A tryptophan on a helix marks one side of the site studied here, on small ribosomal subunit protein bS16 from Deinococcus radiodurans. Beside it run strands that mix hydrophobic and charged side chains.

The target sequence was: MVKIRLSRFGSAHNPHYRIVVADVRRPRDGGYIESLGHYDPRKTSENFLKIDVERANHWIAQGAQPTDTARRLLRSQGVKISKK

The starting binder, an antibody Fv, was: VH: DVQLQESGPSLVKPSQTLSLTCSVTGDSISRNYWSWIRKFPGNRLEYMGYVYGSKITGYNPSLKSRISITRDTSKNQYYLDLNSVTTEDTATYYCANLLDDYWGQGTLVTVSA VL: DIVLTQSPATLSVTPGNSVSLSCRASQSIYQFLHWYQQKSHESPRLLIKAASTRLSGIPSRFSGSGSGTDFTLSINSVETEDFGMYFCQQDLMFPPTFGGGTKLEIK

Predicted complex (target, then binder):
């Protein structure tokens, strides 16, 4: 019952995301268990994508289900998960 | 209302394991994640880790393999075990949940020979 | 780990005057900076979340501002009940980390 998903912040013209581990039973608007990193899709700085690979691997091993977008980002940083 | 209360020894000898209990009332510990945070002399706060679900944990890397956080849903309690303590582990220990802003009153644990 | 540096370490103020407390992050944490108050012999209490969002029940004299790396907690017209420790905390990256604190004391 745990997902890894993007949590949007910023503005419509400058969106940013946190990559979070969330319990699907909690409301989306504030509840997450752990923040794994952040992502700037506009790539305005060298650190546009940051993922804690060890923590992500831990959660994947515990059965967390990444969304399609989160899976792609996690894999791009070396997280051990299969392609969909 | 949710209340958290720490219990355990106030004095532990170096090299021993520091063991604390957090008793939770007003919520089921199975529905949330539950943390330990400590405050050193000099007011430095350190997030130690959490337990979630049956066995999922997140630990501060600074504590490496010395830390274990577990729970017992039948008692609505969760626990801290910190192995191989030194005098640098002297601190006030809080059970807490930062997301929902739950804190126990804190318990001072002194590590001394 | 993301390091948070609070300044000043101690701030002496006469009740009724206003103060500002600084917290600086070692890297951008966007708005994911939170402010806590801890009075003597009490547990910490969350005042401001996400840099500027005051929690229910927190007096309007408390306000937060900033984003990225520089953050400020402002207290307008300090009251005697406001004296104590103030900590900033980030939760952008695990583990959450805290600043070293600012002690607000009577002048």
């Amino acid at each position: 019952m745990v997902k890894i998903r993007l949590s949007r912040f910023g503005s419509a013209h400058n969106p940013h995301y946190r990559i979070v581990v969330a319990d699907v039973r909690r409301p989306r608007d504030g509840g997450y268990i752990e923040s794994l990193g952040h992502y700037d899709p506009r790539k305005t700085s060298e650190n546009f994508l940051k993922i804690d690979v060890e923590r992500a691997n831990h959660w994947i091993a515990q059965g967390a289900q990444p969304t399609d977008t989160a899976r792609r980002l996690l894999r791009s940083q070396g997280v051990k998960i299969s392609k969909k | 209302d949710v209340q958290l209360q720490e219990s355990g020894p106030s004095l532990v000898k170096p090299s021993q394991t520091l063991s604390l209990t957090c008793s939770v009332t007003g919520d089921s510990i199975s529905r949330n994640y539950w943390s330990w945070i400590r405050k050193f002399p000099g007011n430095r706060l350190e997030y130690m880790g959490y337990v979630y679900g049956s066995k999922i944990t997140g630990y501060n890397p600074s504590l490496k393999s010395r830390i274990s956080i577990t729970r017992d849903t039948s008692k609505n309690q969760y626990y801290l075990d910190l192995n191989s303590v030194t005098t640098e582990d002297t601190a006030t220990y809080y059970c807490a949940n930062l997301l929902d802003d739950y804190w126990g009153q804190g318990t001072l644990v002194t590590v001394s020979a | 780990d993301i390091v948070l540096t609070q300044s000043p370490a101690t701030l002496s103020v006469t009740p009724g005057n206003s103060v500002s407390l600084s917290c600086r992050a070692s890297q951008s944490i966007y708005q994911f900076l939170h402010w806590y108050q801890q009075k003597s012999h009490e547990s910490p209490r969350l005042l401001i979340k996400a840099a500027s969002t005051r929690l229910s029940g927190i007096p309007s004299r408390f306000s937060g501002s900033g984003s990225g790396t520089d953050f400020t907690l402002s207290i307008n017209s300090v009251e005697t009940e406001d004296f104590g420790m103030y900590f900033c905390q980030q939760d952008l990256m695990f583990p959450p980390t805290f600043g070293g604190g600012t002690k607000l004391e009577i002048k």

Every structure and outcome described here was computed, and none comes from a binding experiment. Numbering is sequential along each chain. Binder residues are labelled heavy or light, and all others belong to the target. Each design was compared with the working design, the best so far, which at first was the starting antibody.

The first design swapped heavy tyrosine 50 to leucine and light phenylalanine 32 to glutamine. The tyrosine had rested against target Ile33 and Trp59 and hydrogen-bonded to Glu34 and Arg55, while the phenylalanine lay against Phe9 and Arg18. The predicted effect was strongly negative. No reliable bound structure emerged. Losing either aromatic ring could have been responsible.

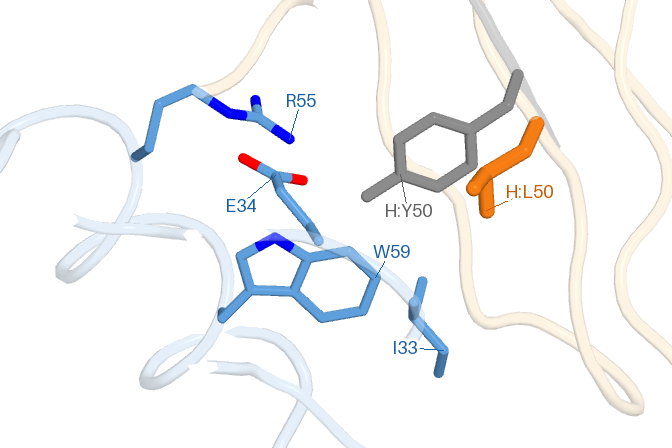
Heavy tyrosine 50 (gray) to leucine (orange), with target Ile33, Glu34, Arg55 and Trp59 in blue. In every panel, a dashed line is a polar contact in that particular model; the text goes by what most predictions agree on, which may be fewer bonds.

Next came heavy tyrosine 52 to aspartate and light phenylalanine 94 to glycine. The tyrosine had touched target Val2, Asp23, Ile33 and Trp59, with hydrogen bonds to Asp23 and Arg25, and the phenylalanine had met Glu34. This pair had a large negative predicted effect, and the antibody could not be placed with confidence. Both swaps removed packing surface, and the new aspartate may also have repelled Asp23.

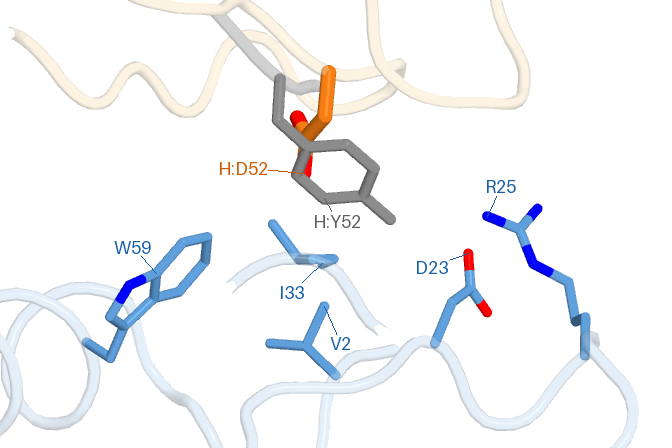
Heavy tyrosine 52 to aspartate, among target Val2, Asp23, Arg25, Ile33 and Trp59.

Another design changed heavy threonine 57 to isoleucine and heavy glycine 58 to leucine. The threonine's backbone had hydrogen-bonded to target Arg55 and His58, and the glycine had grazed Arg55. The prediction was sharply negative, with no dependable model of the complex. A leucine where there had been no side chain may have crowded the target helix.

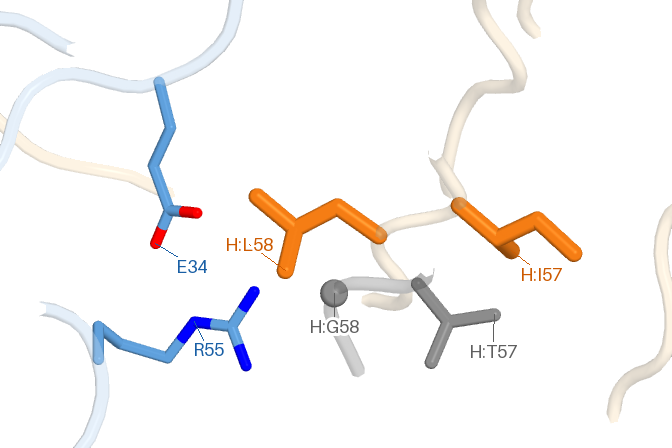
Heavy threonine 57 to isoleucine and heavy glycine 58 to leucine, near target Glu34 and Arg55.

Heavy arginine 31 to tyrosine was paired with heavy aspartate 100 to proline. The arginine had only brushed target Arg26, whereas the aspartate formed a salt bridge with it. The predicted effect was negative, and the binding geometry became uncertain. Proline carries no charge and restricts the backbone, so it was a plausible cause, though not a proven one.

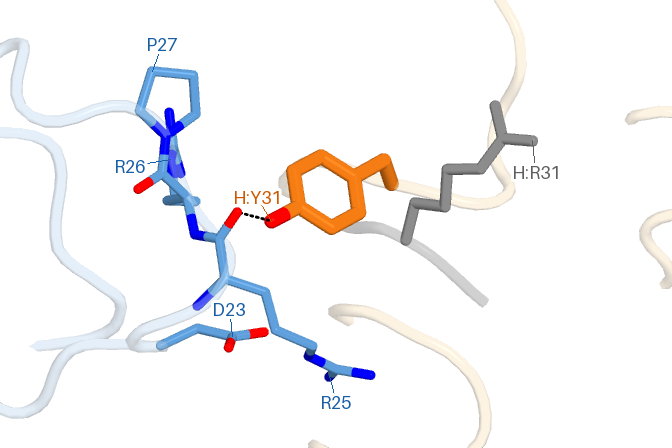
Heavy arginine 31 to tyrosine, beside target Asp23, Arg25, Arg26 and Pro27.

The fifth design combined heavy tyrosine 50 to phenylalanine with light leucine 92 to phenylalanine. The tyrosine had hydrogen-bonded to target Glu34 and Arg55. The leucine had sat against Arg18 and His38, its backbone bonded to Ser35. Together the swaps were negative in the prediction and gave no trustworthy structure. One removed a hydroxyl and the other added bulk, and this design alone could not separate them.

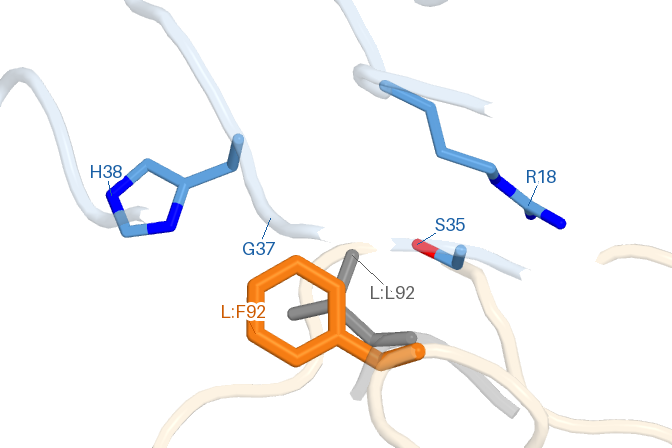
Light leucine 92 to phenylalanine, with target Arg18, Ser35, Gly37 and His38.

A single swap followed, light aspartate 91 to tyrosine. This CDR-L3 residue had made a salt bridge to target Arg18 and hydrogen bonds to Arg18 and Tyr32. Its replacement had a negative predicted effect. New contacts could not be assigned, but a large neutral ring was probably a poor substitute for a carboxylate facing an arginine.

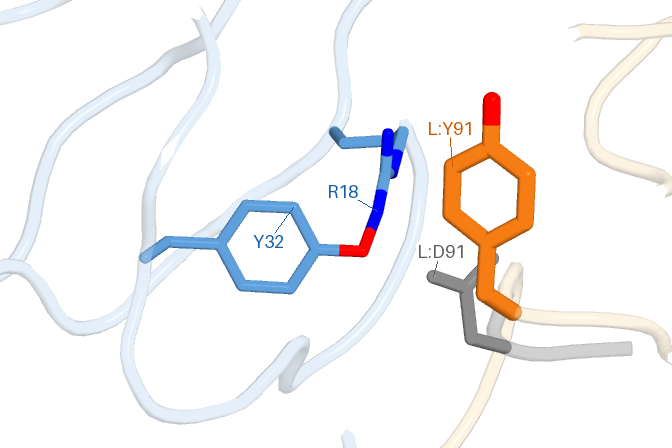
Light aspartate 91 to tyrosine, facing target Arg18 and Tyr32.

Light phenylalanine 32 to leucine then came with light leucine 92 to serine. Both old residues had leaned on target Arg18, the phenylalanine also on Phe9 and the leucine on His38. The computed effect was strongly negative and left the complex unresolved. Two smaller side chains probably covered this patch less well.

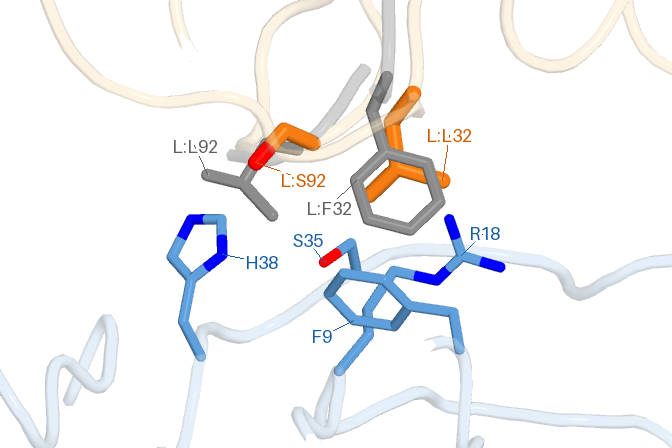
Light leucine 92 to serine and light phenylalanine 32 to leucine, with target Phe9, Arg18, Ser35 and His38.

The eighth design changed only light phenylalanine 32 to glutamate, replacing the CDR-L1 ring that lay on target Phe9 and Arg18. A large negative effect was predicted, again without a reliable structure. An acid near an arginine can look attractive, but this spot seemed to need a flat ring, which can pack against both an aromatic neighbor and an arginine.

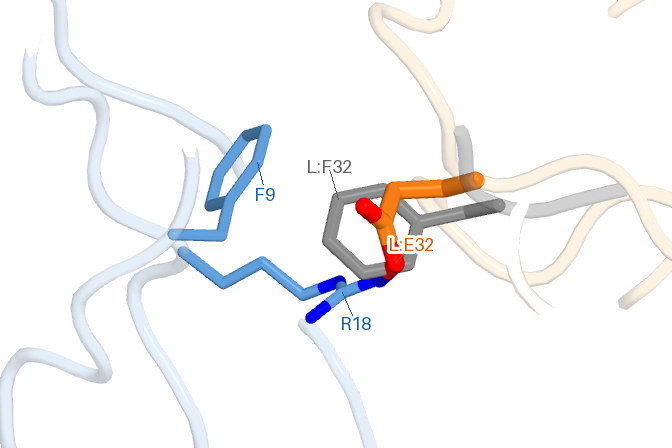
Light phenylalanine 32 to glutamate, next to target Phe9 and Arg18.

Within CDR-L3, light leucine 92 to asparagine was tried with light phenylalanine 94 to lysine. The leucine had contacted target Arg18, Ser35 and His38, and the phenylalanine Glu34. The prediction came out heavily negative, and no bound arrangement was convincing. Any attraction between the lysine and Glu34 apparently failed to make up for the lost hydrophobic packing.

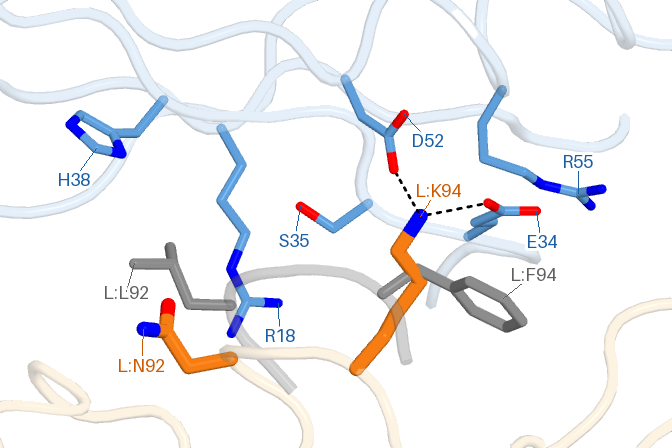
Light phenylalanine 94 to lysine and light leucine 92 to asparagine, near target Arg18, Glu34, Ser35 and His38.

The tenth design swapped heavy tyrosine 50 to phenylalanine and heavy isoleucine 56 to threonine. Both had touched target Trp59, with the tyrosine also reaching Ile33, Glu34 and Arg55, and the isoleucine Gln62. The predicted effect was about neutral, so the starting antibody remained the working design. Heavy Phe50 kept its packing but lost its hydrogen bonds, heavy Thr56 gained one to Gln62, and heavy Asn32 lost its bond to Arg26. The hydroxyl thus looked dispensable, casting suspicion on light Phe92 in the fifth design, although the threonine may have compensated here.

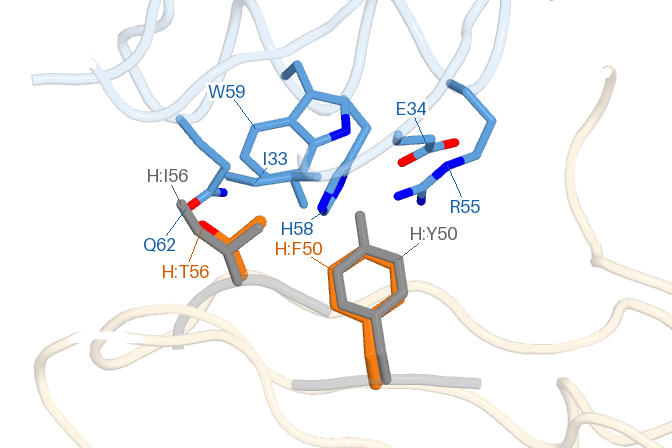
Heavy tyrosine 50 to phenylalanine and heavy isoleucine 56 to threonine, with target Ile33, Glu34, Arg55, Trp59 and Gln62.

Heavy tyrosine 33 to isoleucine was then combined with heavy threonine 57 to tyrosine. The old tyrosine had rested on target Ile33, and the threonine's backbone had bonded to Arg55 and His58. The predicted effect was strongly positive, and this became the working design. Heavy Ile33 only skimmed target Tyr32 and Ile33, while heavy Tyr57 kept the backbone bond to Arg55. Heavy Tyr52 gained packing against Arg26, but heavy Asn32 lost its bond there, and heavy Tyr50 let go of Arg55 and Trp59. These contacts did not explain the gain, and neither swap could be credited alone.

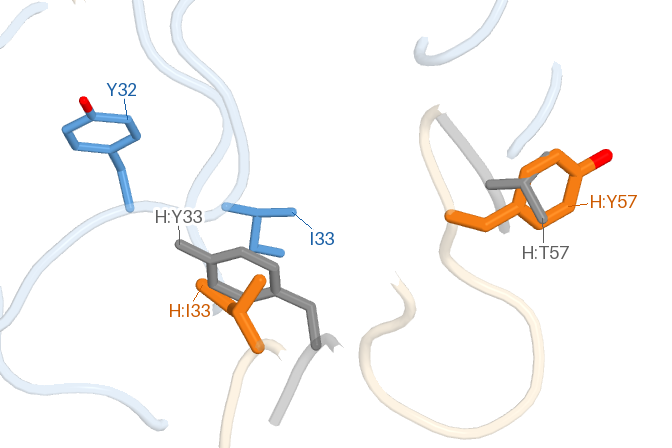
Heavy threonine 57 to tyrosine and heavy tyrosine 33 to isoleucine, with target Tyr32 and Ile33.

On that background came heavy isoleucine 56 to asparagine and light methionine 93 to phenylalanine. The isoleucine had lain against target Ile33 and Trp59, and the methionine along Leu36, Gly37 and Lys50. A positive effect was predicted, and both swaps were carried forward. Heavy Asn56 touched only Trp59, whereas light Phe93 kept the methionine's partners and added Asp52, perhaps because a broad ring covered the strands better. Elsewhere, heavy Asn32 regained its bond to Arg26, heavy Leu99 met target Tyr32, and light Tyr30 traded contacts with Phe9 and His16 and a bond to His38 for a bond to the Asn47 backbone.

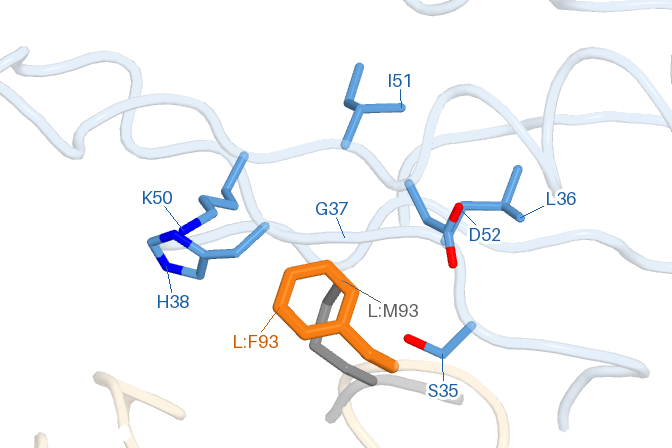
Light methionine 93 to phenylalanine, along target Leu36, Gly37, Lys50 and Asp52.

The next design changed heavy tyrosine 50 to arginine. By then the tyrosine touched target Ile33 and hydrogen-bonded to Glu34. The swap was strongly negative in the prediction. The arginine formed a salt bridge with Glu34, but it lost the Ile33 contact and put a positive charge close to target Arg55. Those costs probably outweighed the new ion pair.

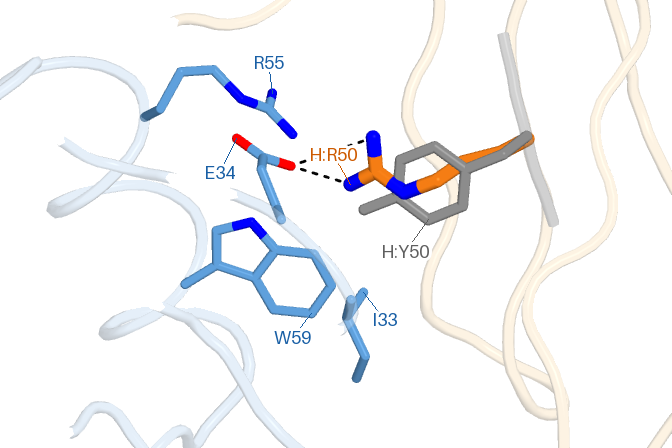
Heavy tyrosine 50 to arginine, among target Ile33, Glu34, Arg55 and Trp59.

Heavy asparagine 32 to aspartate was paired with light phenylalanine 94 to glycine. The asparagine had hydrogen-bonded to target Arg26, and the ring had covered Glu34 and Arg55. The predicted effect was large and negative. Heavy Asp32 and heavy Asp100 both formed salt bridges with Arg26, amid other shifts, while light Gly94 scarcely reached Ser35. The missing ring was the likelier cause, since every design that removed it fared badly, though always alongside another swap.

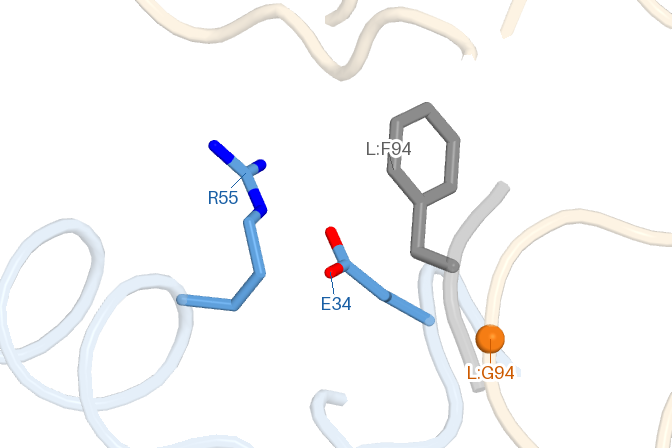
Light phenylalanine 94 to glycine, beside target Glu34 and Arg55.

The fifteenth design swapped heavy asparagine 56 to isoleucine, the starting residue. The asparagine had touched only target Trp59. The prediction was positive, making this the working design. Heavy Ile56 spanned target Ile33 and Trp59, heavy Tyr50 gained packing against Glu34, and light Asp91 lost a hydrogen bond to target Tyr32. A branched side chain with nonpolar surface seemed to suit this hydrophobic patch better than an amide. The reversal also implied that light Phe93 had supplied the gain in the twelfth design.

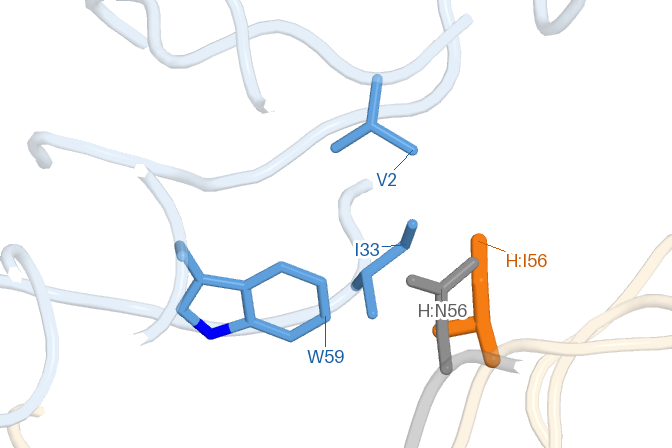
Heavy asparagine 56 to isoleucine, near target Val2, Ile33 and Trp59.

Heavy glycine 58 to serine followed, at a position in faint contact with target Glu34 and Arg55. The predicted effect was essentially nil, and the swap was not kept. The serine hydrogen-bonded to both residues and light Phe93 reached Ile51, but heavy Tyr50 stopped packing against Glu34, and light Phe94 against Arg55. The gains and losses may have cancelled.

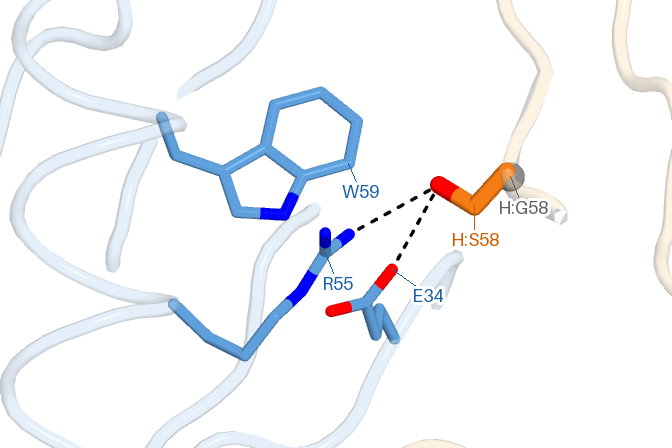
Heavy glycine 58 to serine, with target Glu34, Arg55 and Trp59.

Another design swapped heavy lysine 55 to arginine, at a CDR-H2 position with no lasting target contact. The computed effect was about neutral, and the lysine stayed. The arginine found no partner either, which probably explained the lack of change.

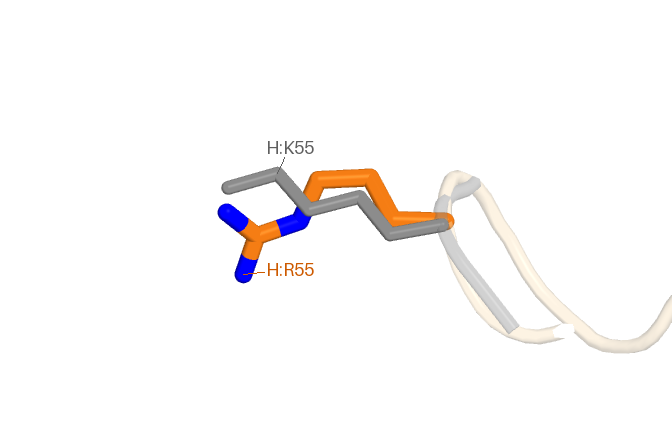
Heavy lysine 55 to arginine, with no target residue near enough to draw.

Light aspartate 91 to tryptophan was combined with light phenylalanine 93 to glycine. The aspartate had held target Arg18 by a salt bridge and a backbone hydrogen bond, and the phenylalanine had lain on Leu36, Lys50 and Asp52. A strongly negative effect was predicted, with no credible bound structure. The lost charge, the tryptophan's bulk and the missing ring could each have contributed.

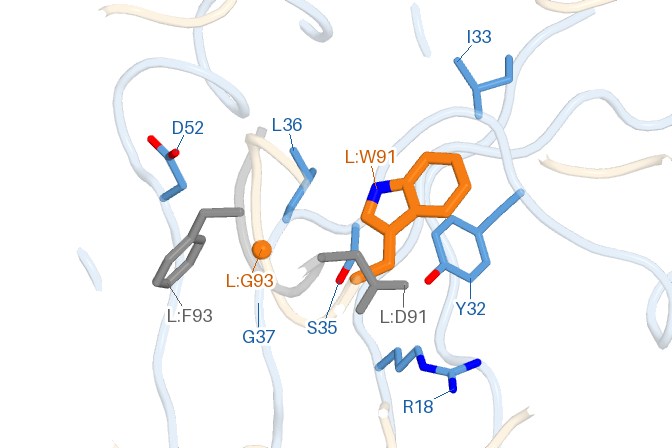
Light aspartate 91 to tryptophan and light phenylalanine 93 to glycine, near target Arg18, Tyr32, Leu36 and Asp52.

The best design overall was the fifteenth, with a strongly positive predicted effect relative to the start and a confidently modelled interface. It carried heavy tyrosine 33 to isoleucine, heavy threonine 57 to tyrosine and light methionine 93 to phenylalanine.

Its sequence was: VH: DVQLQESGPSLVKPSQTLSLTCSVTGDSISRNIWSWIRKFPGNRLEYMGYVYGSKIYGYNPSLKSRISITRDTSKNQYYLDLNSVTTEDTATYYCANLLDDYWGQGTLVTVSA VL: DIVLTQSPATLSVTPGNSVSLSCRASQSIYQFLHWYQQKSHESPRLLIKAASTRLSGIPSRFSGSGSGTDFTLSINSVETEDFGMYFCQQDLFFPPTFGGGTKLEIK

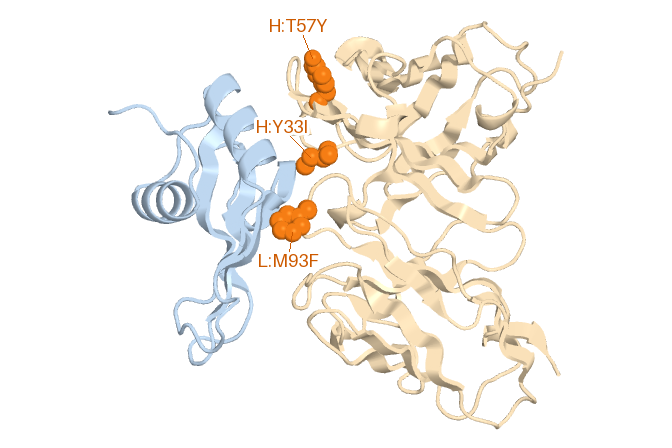
The final complex, with the target pale blue, the binder pale orange and the side chains changed from the start as orange spheres.

On the light chain, the predictions favored an acid at 91 facing target Arg18, surrounded by hydrophobic packing: light Phe32 against Phe9 and Arg18, light Leu92 by His38, light Phe93 over Leu36, Lys50 and Asp52, and light Phe94 over Glu34 and Arg55. On the heavy chain, they favored aromatic rings at 50 and 52 around target Ile33, with heavy Tyr52 bonding to Asp23, and a branched residue such as isoleucine at heavy 56 against Trp59. Heavy Ile33 and heavy Tyr57 were favored as a pair, and heavy 58 tolerated a small residue.

The predictions disfavored designs that replaced the rings at heavy 50 and 52 or light 32 and 94 with small, aliphatic or charged side chains, removed the acid facing Arg18, or put positive charge at heavy 50 beside target Arg55. New hydrogen bonds and salt bridges did not by themselves ensure a predicted gain, particularly when packing was lost along the way.